# Mutating a nanobody against a Pseudonocardia A/B barrel protein

The target was a stress-response A/B barrel domain-containing protein from Pseudonocardia.

Target sequence (possibly one domain of the protein): MLSHTVLFRLRRPFDDEQRAEFVAALRTFAAEAPLTAGPMTVTVNLGVRDPANARFADAALSATFTDAETFTSYLKHPRHQVLATEVLEPACASWLSLQAEVS

Starting nanobody: QVQLVESGGGLVRPGGSLRLSCAASGSISGINNMGWYRQAPGKQRELVARIYSRFPPFYADSVKGRFTISRDNAKNAVYLQMNSLKPEDTAVYYCNARVYTYGINDYWGQGTQVTVSS

Predicted structure:
């Protein structure tokens, strides 16, 4: 099992409506995310720490995949490509992605 | 499948203005965002501006406040209003459209020359 986590930082400035639109787009994608081995989770920064600090993410996606081959197919999947071009590229200043083994 | 045609380039003095146009035709229903890039002689092509459907447009720092990208969905066209032009804006400007089908596909126009010179 492969665990996939992505942390996103949004462009600045983004107002509350633009941030909400980004989160809604992530949740729409996650509801029918392709090739996952279970549900995809969307989490949002609570704002406990100052989000202007570059070390803090604004939101995250988490999912599990059967293996690295399935994860590679997910990255190439048309629905992921649409997410990348219509949501991630337009809204994010940066992101960090981690793939880890689930023992 | 997608054809892009740029127009509106030309020679202008420093401080002048130009408006670039890019018309899209062909299989345009799959276009999800469009933008302008530029390439000066001997340099790599660089992103100038992109326009998106749900989020604010992007501008390179070197043009922010001087250039404005806009889109006319009825005409399937994107525009770049370039004000306060400088000699360093001299380049060939290319329209780009991103289309997703099987993967992300970039389509490019032929380019239009912008020259800012005394």
């Amino acid at each position: 099992m492969l665990s996939h986590t992505v942390l996103f930082r949004l462009r600045r400035p983004f107002d509350d409506e633009q941030r909400a639109e980004f989160v809604a787009a992530l949740r729409t994608f996650a509801a029918e995310a392709p090739l996952t081995a279970g549900p995809m989770t969307v989490t949002v920064n609570l704002g406990v720490r100052d989000p202007a600090n570059a070390r803090f993410a604004d939101a995250a996606l988490s999912a599990t995949f059967t293996d690295a081959e399935t994860f590679t197919s997910y990255l190439k999947h048309p629905r992921h490509q649409v997410l990348a071009t219509e949501v991630l590229e337009p809204a994010c200043a940066s992101w960090l992605s981690l793939q880890a083994e689930v023992s | 499948q997608v054809q892009l045609v740029e127009s509106g380039g030309g020679l202008v003095r420093p401080g002048g203005s130009l408006r670039l146009s890019c018309a899209a035709s062909g299989s345009i229903s799959g276009i999800n965002n469009m933008g302008w890039y530029r390439q000066a002689p001997g340099k790599q092509r660089e992103l100038v501006a992109r326009i998106y459907s749900r989020f604010p447009p992007f501008y390179a720092d070197s043009v922010k406040g001087r250039f404005t990208i806009s889109r006319d969905n009825a005409k399937n066209a994107v525009y770049l209003q370039m004000n306060s032009l400088k000699p360093e804006d001299t380049a060939v400007y290319y329209c780009n459209a991103r289309v997703y089908t099987y993967g992300i596909n970039d389509y490019w126009g032929q380019g239009t020359q912008v020259t800012v010179s005394s």

All structures and binding changes here were computed, and none was measured.

## 1. Ser53→Pro

The nanobody's Ser53 (numbered sequentially along the chain) sat in CDR2 and had no consistent contact with the target. Proline was predicted to impair binding relative to the starting design, which remained the template, the best design so far. The variant had no reliable modelled complex, but proline restricts the backbone and may have distorted the loop.

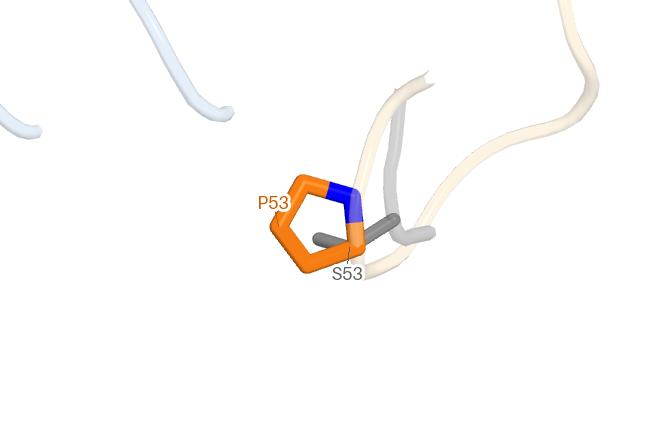
Ser53→Pro, with the old side chain gray and the new one orange; target residues, blue in other close-ups, are too distant to appear. Throughout, dashed lines are the polar contacts of just the one model drawn; a bond that most other predictions lack is treated as absent in the text.

## 2. Arg54→Lys + Ile104→Gln

Arg54 in CDR2 formed a salt bridge with target Glu21, while Ile104 in CDR3 rested against target Gln81 and Thr85. This variant ranked lower than the template, and its placement was uncertain. Lysine keeps the charge but changes the reach and hydrogen-bonding geometry, and glutamine makes a hydrophobic contact polar. Either could have been responsible.

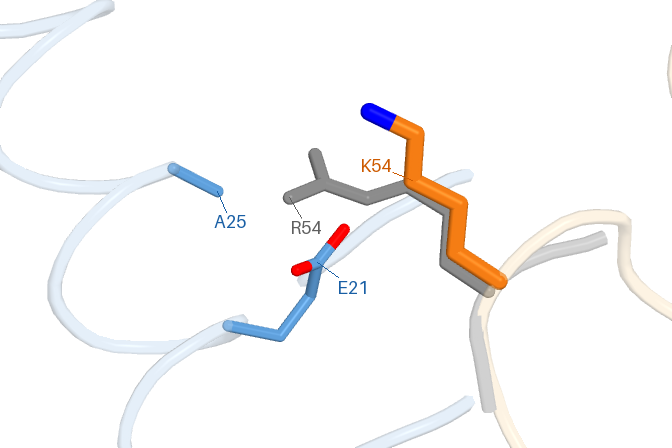
Arg54→Lys beside target Glu21 and Ala25.

## 3. Thr101→Gly

Thr101 in CDR3 had no regular partner on the target. Predicted affinity was essentially unchanged, so the template kept threonine. Glycine only grazed target Pro78 and Gln81, suggesting that the threonine side chain had contributed little.

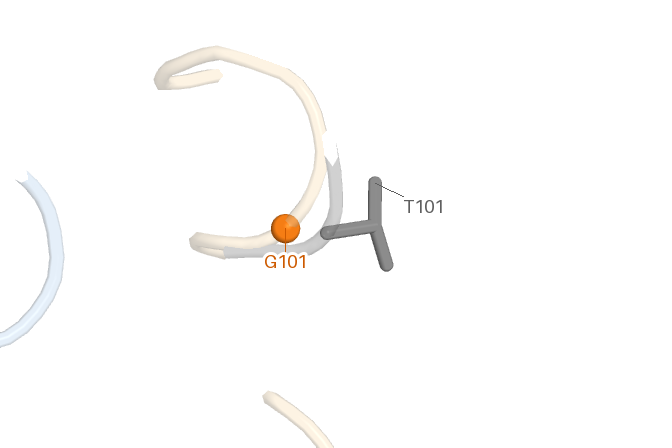
Thr101→Gly, with no target residue near enough to draw.

## 4. Phe55→Leu

Phe55 in CDR2 nestled among target Phe14, Glu21, Phe22, Val87, Pro90 and Ala91. With leucine, predicted affinity was far lower, and no dependable binding arrangement emerged. Although hydrophobic, leucine probably could not fill this largely nonpolar pocket as the broad aromatic ring had.

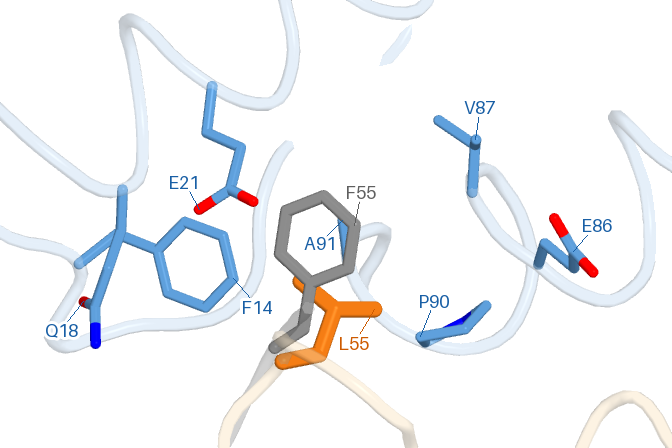
Phe55→Leu overlaid on the template's pose, among target residues including Phe14, Val87 and Pro90.

## 5. Tyr52→Asp + Thr101→Leu

Tyr52 in CDR2 lay against target Pro90, whereas Thr101 made no lasting contact. The pair was predicted to impair binding severely, and the new contacts could not be assigned. Aspartate removed a ring and may have brought negative charge near target Glu89, though this variant alone could not separate the two mutations.

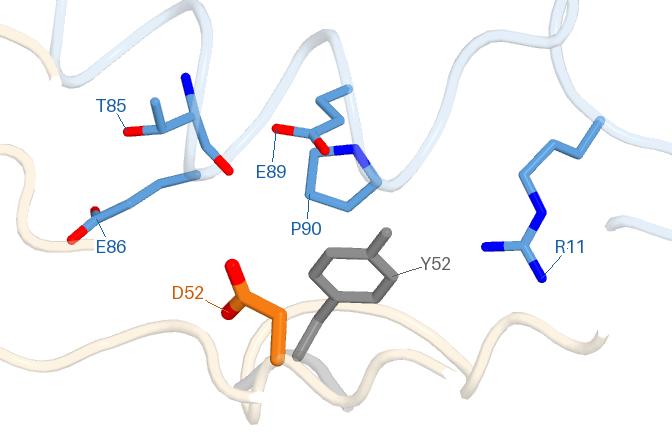
Tyr52→Asp overlaid on the template's pose, near target Glu86, Glu89 and Pro90.

## 6. Arg54→Asn + Gly103→Asn

Arg54 paired with target Glu21, and Gly103 in CDR3 just brushed target Gln81. The variant ranked far lower and could not be placed with confidence. Neutral asparagine cannot preserve a salt bridge, and replacing glycine may also have strained CDR3.

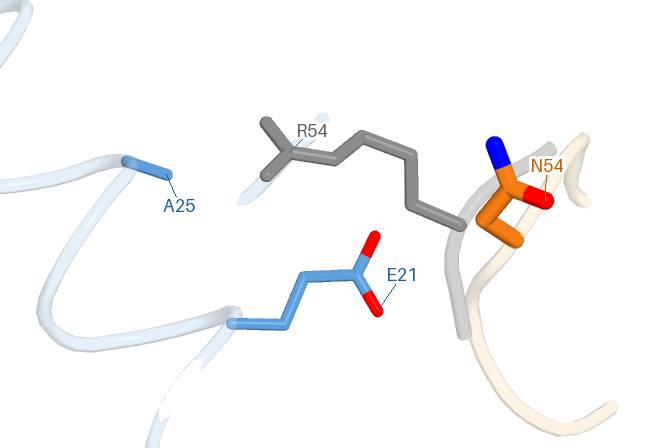
Arg54→Asn overlaid on the template's pose, beside target Glu21 and Ala25.

## 7. Tyr52→Ala

This mutation reduced the side chain touching target Pro90 to a methyl group. Predicted affinity was much lower, with no trustworthy complex to inspect. Aromatic rings pack well against proline, so losing that surface was a plausible cause, as was losing support for CDR2 itself.

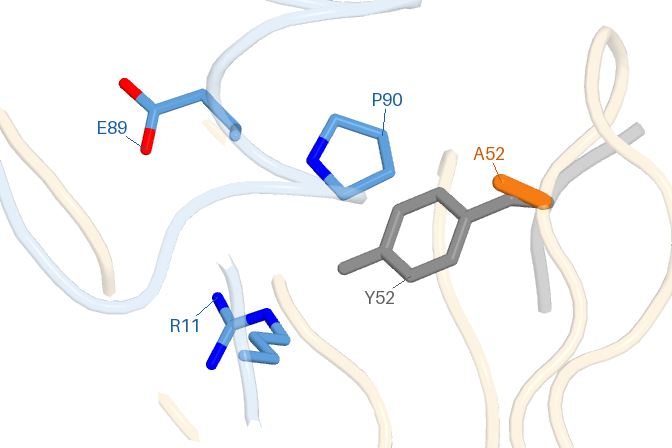
Tyr52→Ala with target Arg11, Glu89 and Pro90.

## 8. Pro56→Tyr + Thr101→Trp

Pro56 in CDR2 made a backbone hydrogen bond to target Arg11 and leaned on target Phe14 and Gln18; Thr101 had no stable partner. Together, the mutations were predicted to impair binding greatly. The bound geometry was unresolved. Removing proline may have loosened the loop, or either bulky ring may have crowded the interface.

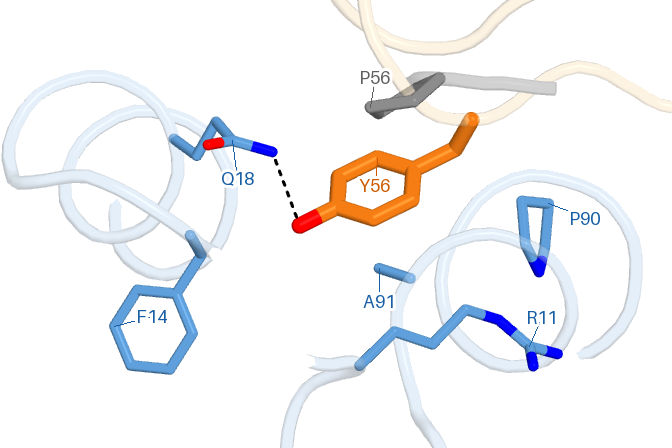
Pro56→Tyr near target Arg11, Phe14 and Gln18.

## 9. Tyr52→Asp

Here the tyrosine against target Pro90 became aspartate with no accompanying mutation. The design ranked far below the template and lacked a credible pose. Aspartate alone was thus enough for a loss like that in variant 5. Since alanine also ranked far lower, the missing ring was a simpler explanation than charge repulsion.

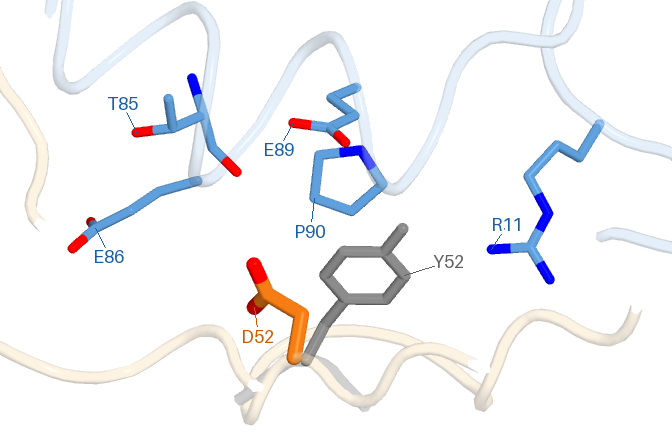
Tyr52→Asp superimposed on the template's pose, with target Arg11, Glu89 and Pro90 nearby.

## 10. Arg54→Tyr

An aromatic residue replaced the arginine that bridged to target Glu21. Predicted affinity was far lower, and the nanobody's position was poorly defined. Tyrosine offers bulk and a hydroxyl but no positive charge, which this acidic partner appeared to favor.

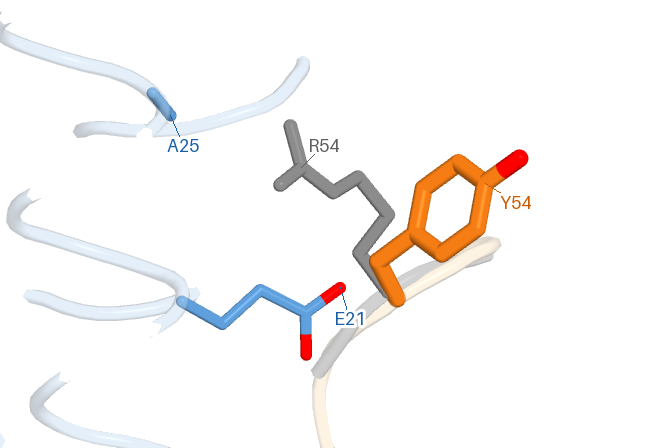
Arg54→Tyr superimposed on the template's pose, beside target Glu21 and Ala25.

## 11. Arg50→Met + Arg54→His

Of these CDR2 arginines, Arg50 had no persistent target contact and Arg54 paired with target Glu21. The double mutant ranked much lower, leaving no reliable contacts to read. Histidine is short and mostly neutral, so it probably could not maintain the salt bridge, though losing Arg50 may have mattered too.

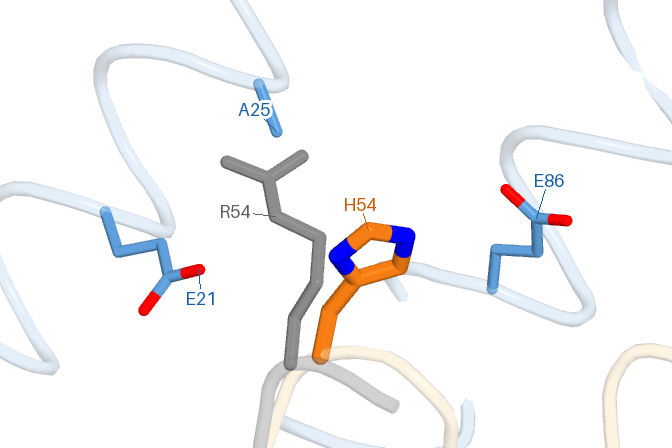
Arg54→His overlaid on the template's pose, with target Glu21, Ala25 and Glu86.

## 12. Phe55→Asn + Phe58→Ser

Phe55 occupied the pocket around target Phe22 and Val87, while Phe58, also in CDR2, skimmed target Arg11. These mutations were predicted to impair binding sharply, and no convincing complex resulted. Polar asparagine seemed ill suited to that pocket, but its effect was not separated from that of serine.

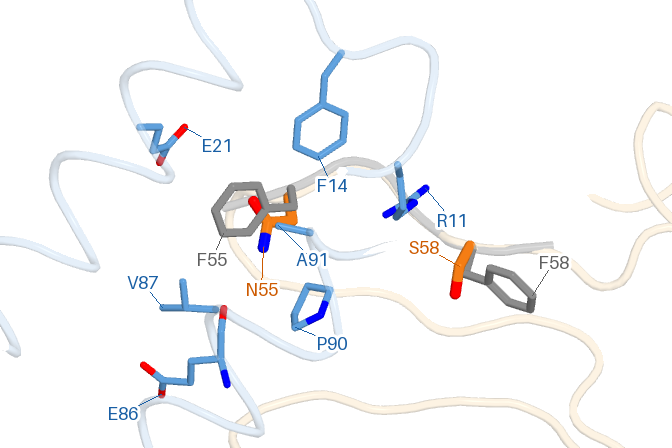
Phe55→Asn + Phe58→Ser overlaid on the template's pose, near target Arg11, Phe14, Val87 and Pro90.

## 13. Asn32→Thr

Asn32 in CDR1 sat against Glu86 on a target helix. Threonine was predicted to improve binding, and this variant became the template.

Thr32 itself hardly reached Glu86, but nanobody Arg50 gained a salt bridge to target Glu89. The benefit may have come from a small shift across the interface, since the local contact did not explain it.

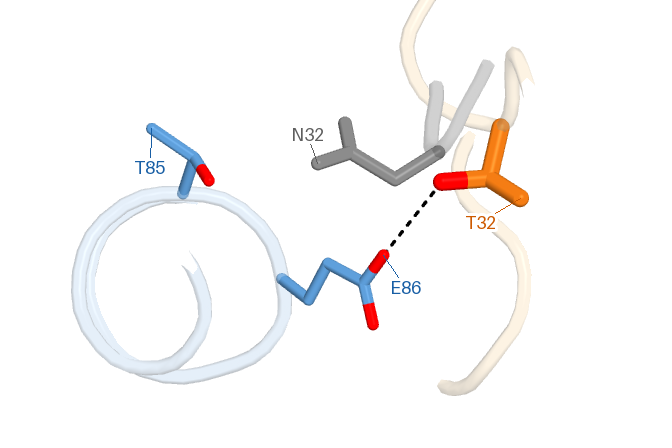
Asn32→Thr beside target Thr85 and Glu86.

## 14. Ser53→Pro

Ser53 still made no consistent target contact in the Thr32 template. The proline variant ranked lower and was not carried forward. Pro53 found no partner either, and the bridge from nanobody Arg50 to target Glu89 disappeared. Together with variant 1, this suggested an effect on the shape of CDR2.

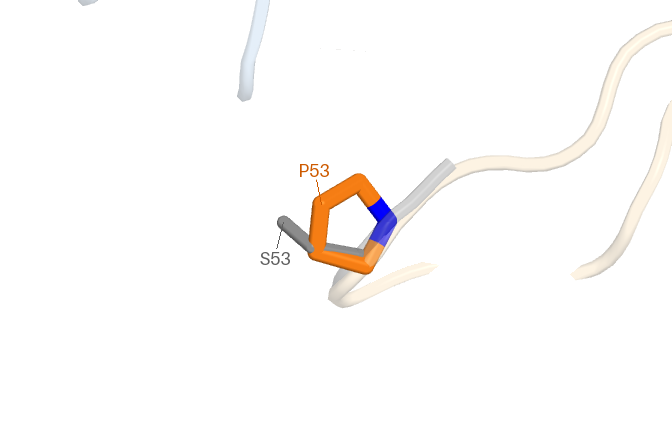
Ser53→Pro, with no target residue within drawing distance.

## 15. Thr32→Leu + Asn105→Gly

Thr32 lightly touched target Glu86, and Asn105 in CDR3 had no sustained target contact. Predicted affinity was higher, so both mutations entered the template.

Leu32 packed against Glu86, while Gly105 remained without a partner. Nanobody Tyr52 gained packing and a hydrogen bond with target Glu89, which lost its bridge to nanobody Arg50. Nanobody Asn33 exchanged its hydrogen bond to the backbone of target Thr85 for one to Glu86. Leucine may have covered the nonpolar stem of that glutamate better, but glycine could also have relaxed CDR3, so neither earned sole credit.

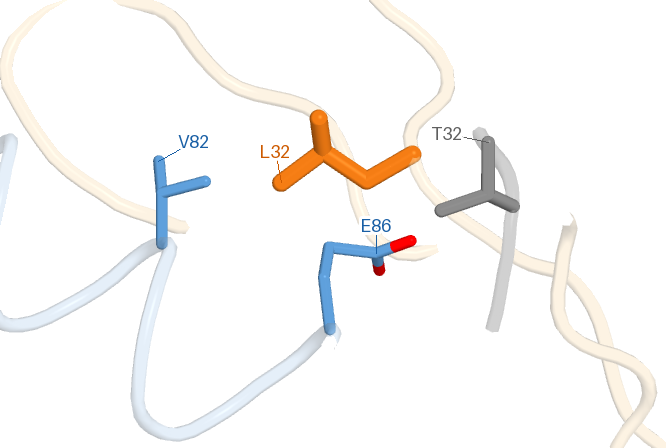
Thr32→Leu with target Val82 and Glu86.

## 16. Phe55→Met

Phe55 still contacted target Phe14, Glu21, Phe22, Val87, Pro90 and Ala91. Methionine was predicted to impair binding, and the template kept phenylalanine.

Met55 stayed in the pocket but no longer reached Phe14 or Ala91, and nanobody Tyr52 lost its packing against target Glu89. As with leucine, hydrophobicity apparently could not substitute for the ring's size and shape.

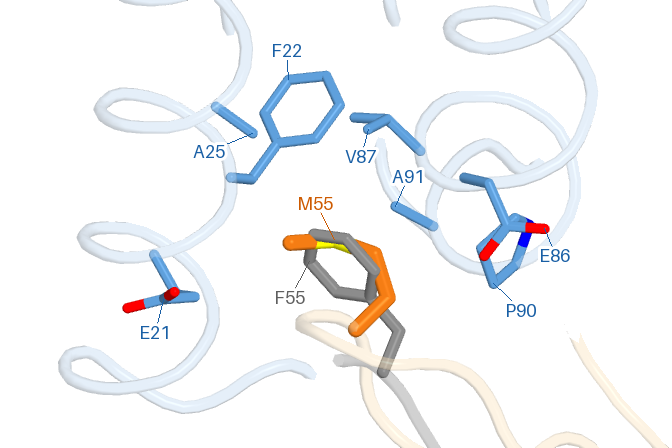
Phe55→Met among target residues including Glu21, Phe22, Val87 and Pro90.

## 17. Phe58→Leu

Phe58 made only glancing contact with target Arg11. The leucine variant ranked higher than the template and was kept.

Leu58 fitted against target Arg11, Glu89 and Pro90. Elsewhere, nanobody Asn33 gained hydrogen bonds to the backbone and side chain of target Thr85, and nanobody Arg98 also bonded to Thr85. The smaller, branched side chain probably suited this spot better, letting the neighboring loops settle against the helix.

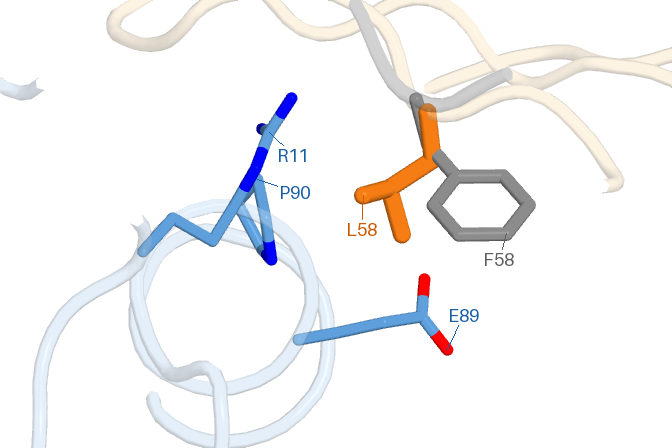
Phe58→Leu with target Arg11, Glu89 and Pro90.

## The resulting design

Variant 17 was the best overall, carrying Asn32→Leu + Phe58→Leu + Asn105→Gly. It ranked far higher than the starting nanobody, and its interface was predicted with confidence.

Final sequence: QVQLVESGGGLVRPGGSLRLSCAASGSISGILNMGWYRQAPGKQRELVARIYSRFPPLYADSVKGRFTISRDNAKNAVYLQMNSLKPEDTAVYYCNARVYTYGIGDYWGQGTQVTVSS

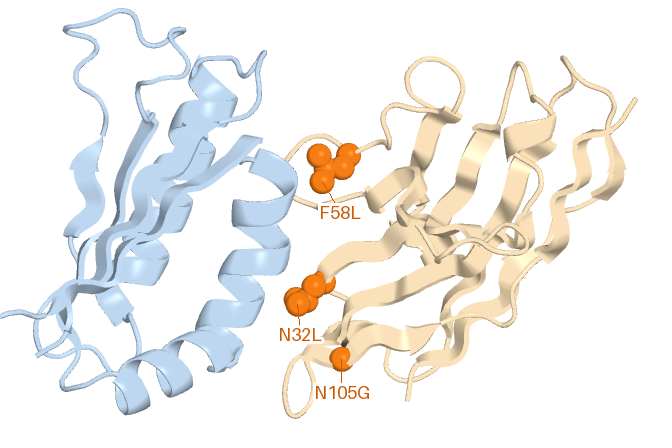
The final complex, with the target pale blue, the nanobody pale orange and the side chains that differ from the start as orange spheres.

## What this target wants from a binder

The predictions favored an interface anchored by CDR2: a phenylalanine ring at 55 in the target's nonpolar pocket, tyrosine at 52 against target Glu89 and Pro90, and arginine at 54 opposite target Glu21. Leucine was preferred to phenylalanine at 58, the reverse of 55, so local fit seemed to matter more than hydrophobicity alone. Leucine at 32 was favored in combination with glycine at 105.

The final model also retained backbone hydrogen bonds from nanobody Pro56 and Pro57 to target Arg11. Nanobody Asn33 bonded to target Thr85, nanobody Arg98 formed a salt bridge with target Glu89, and nanobody Tyr100 and Ile104 covered the helix around target Val82. None of these binder positions was mutated alone, so their preferences remained less certain.

The predictions argued against removing the rings at 52 and 55, replacing Arg54 (especially with a neutral residue), or putting proline at 53.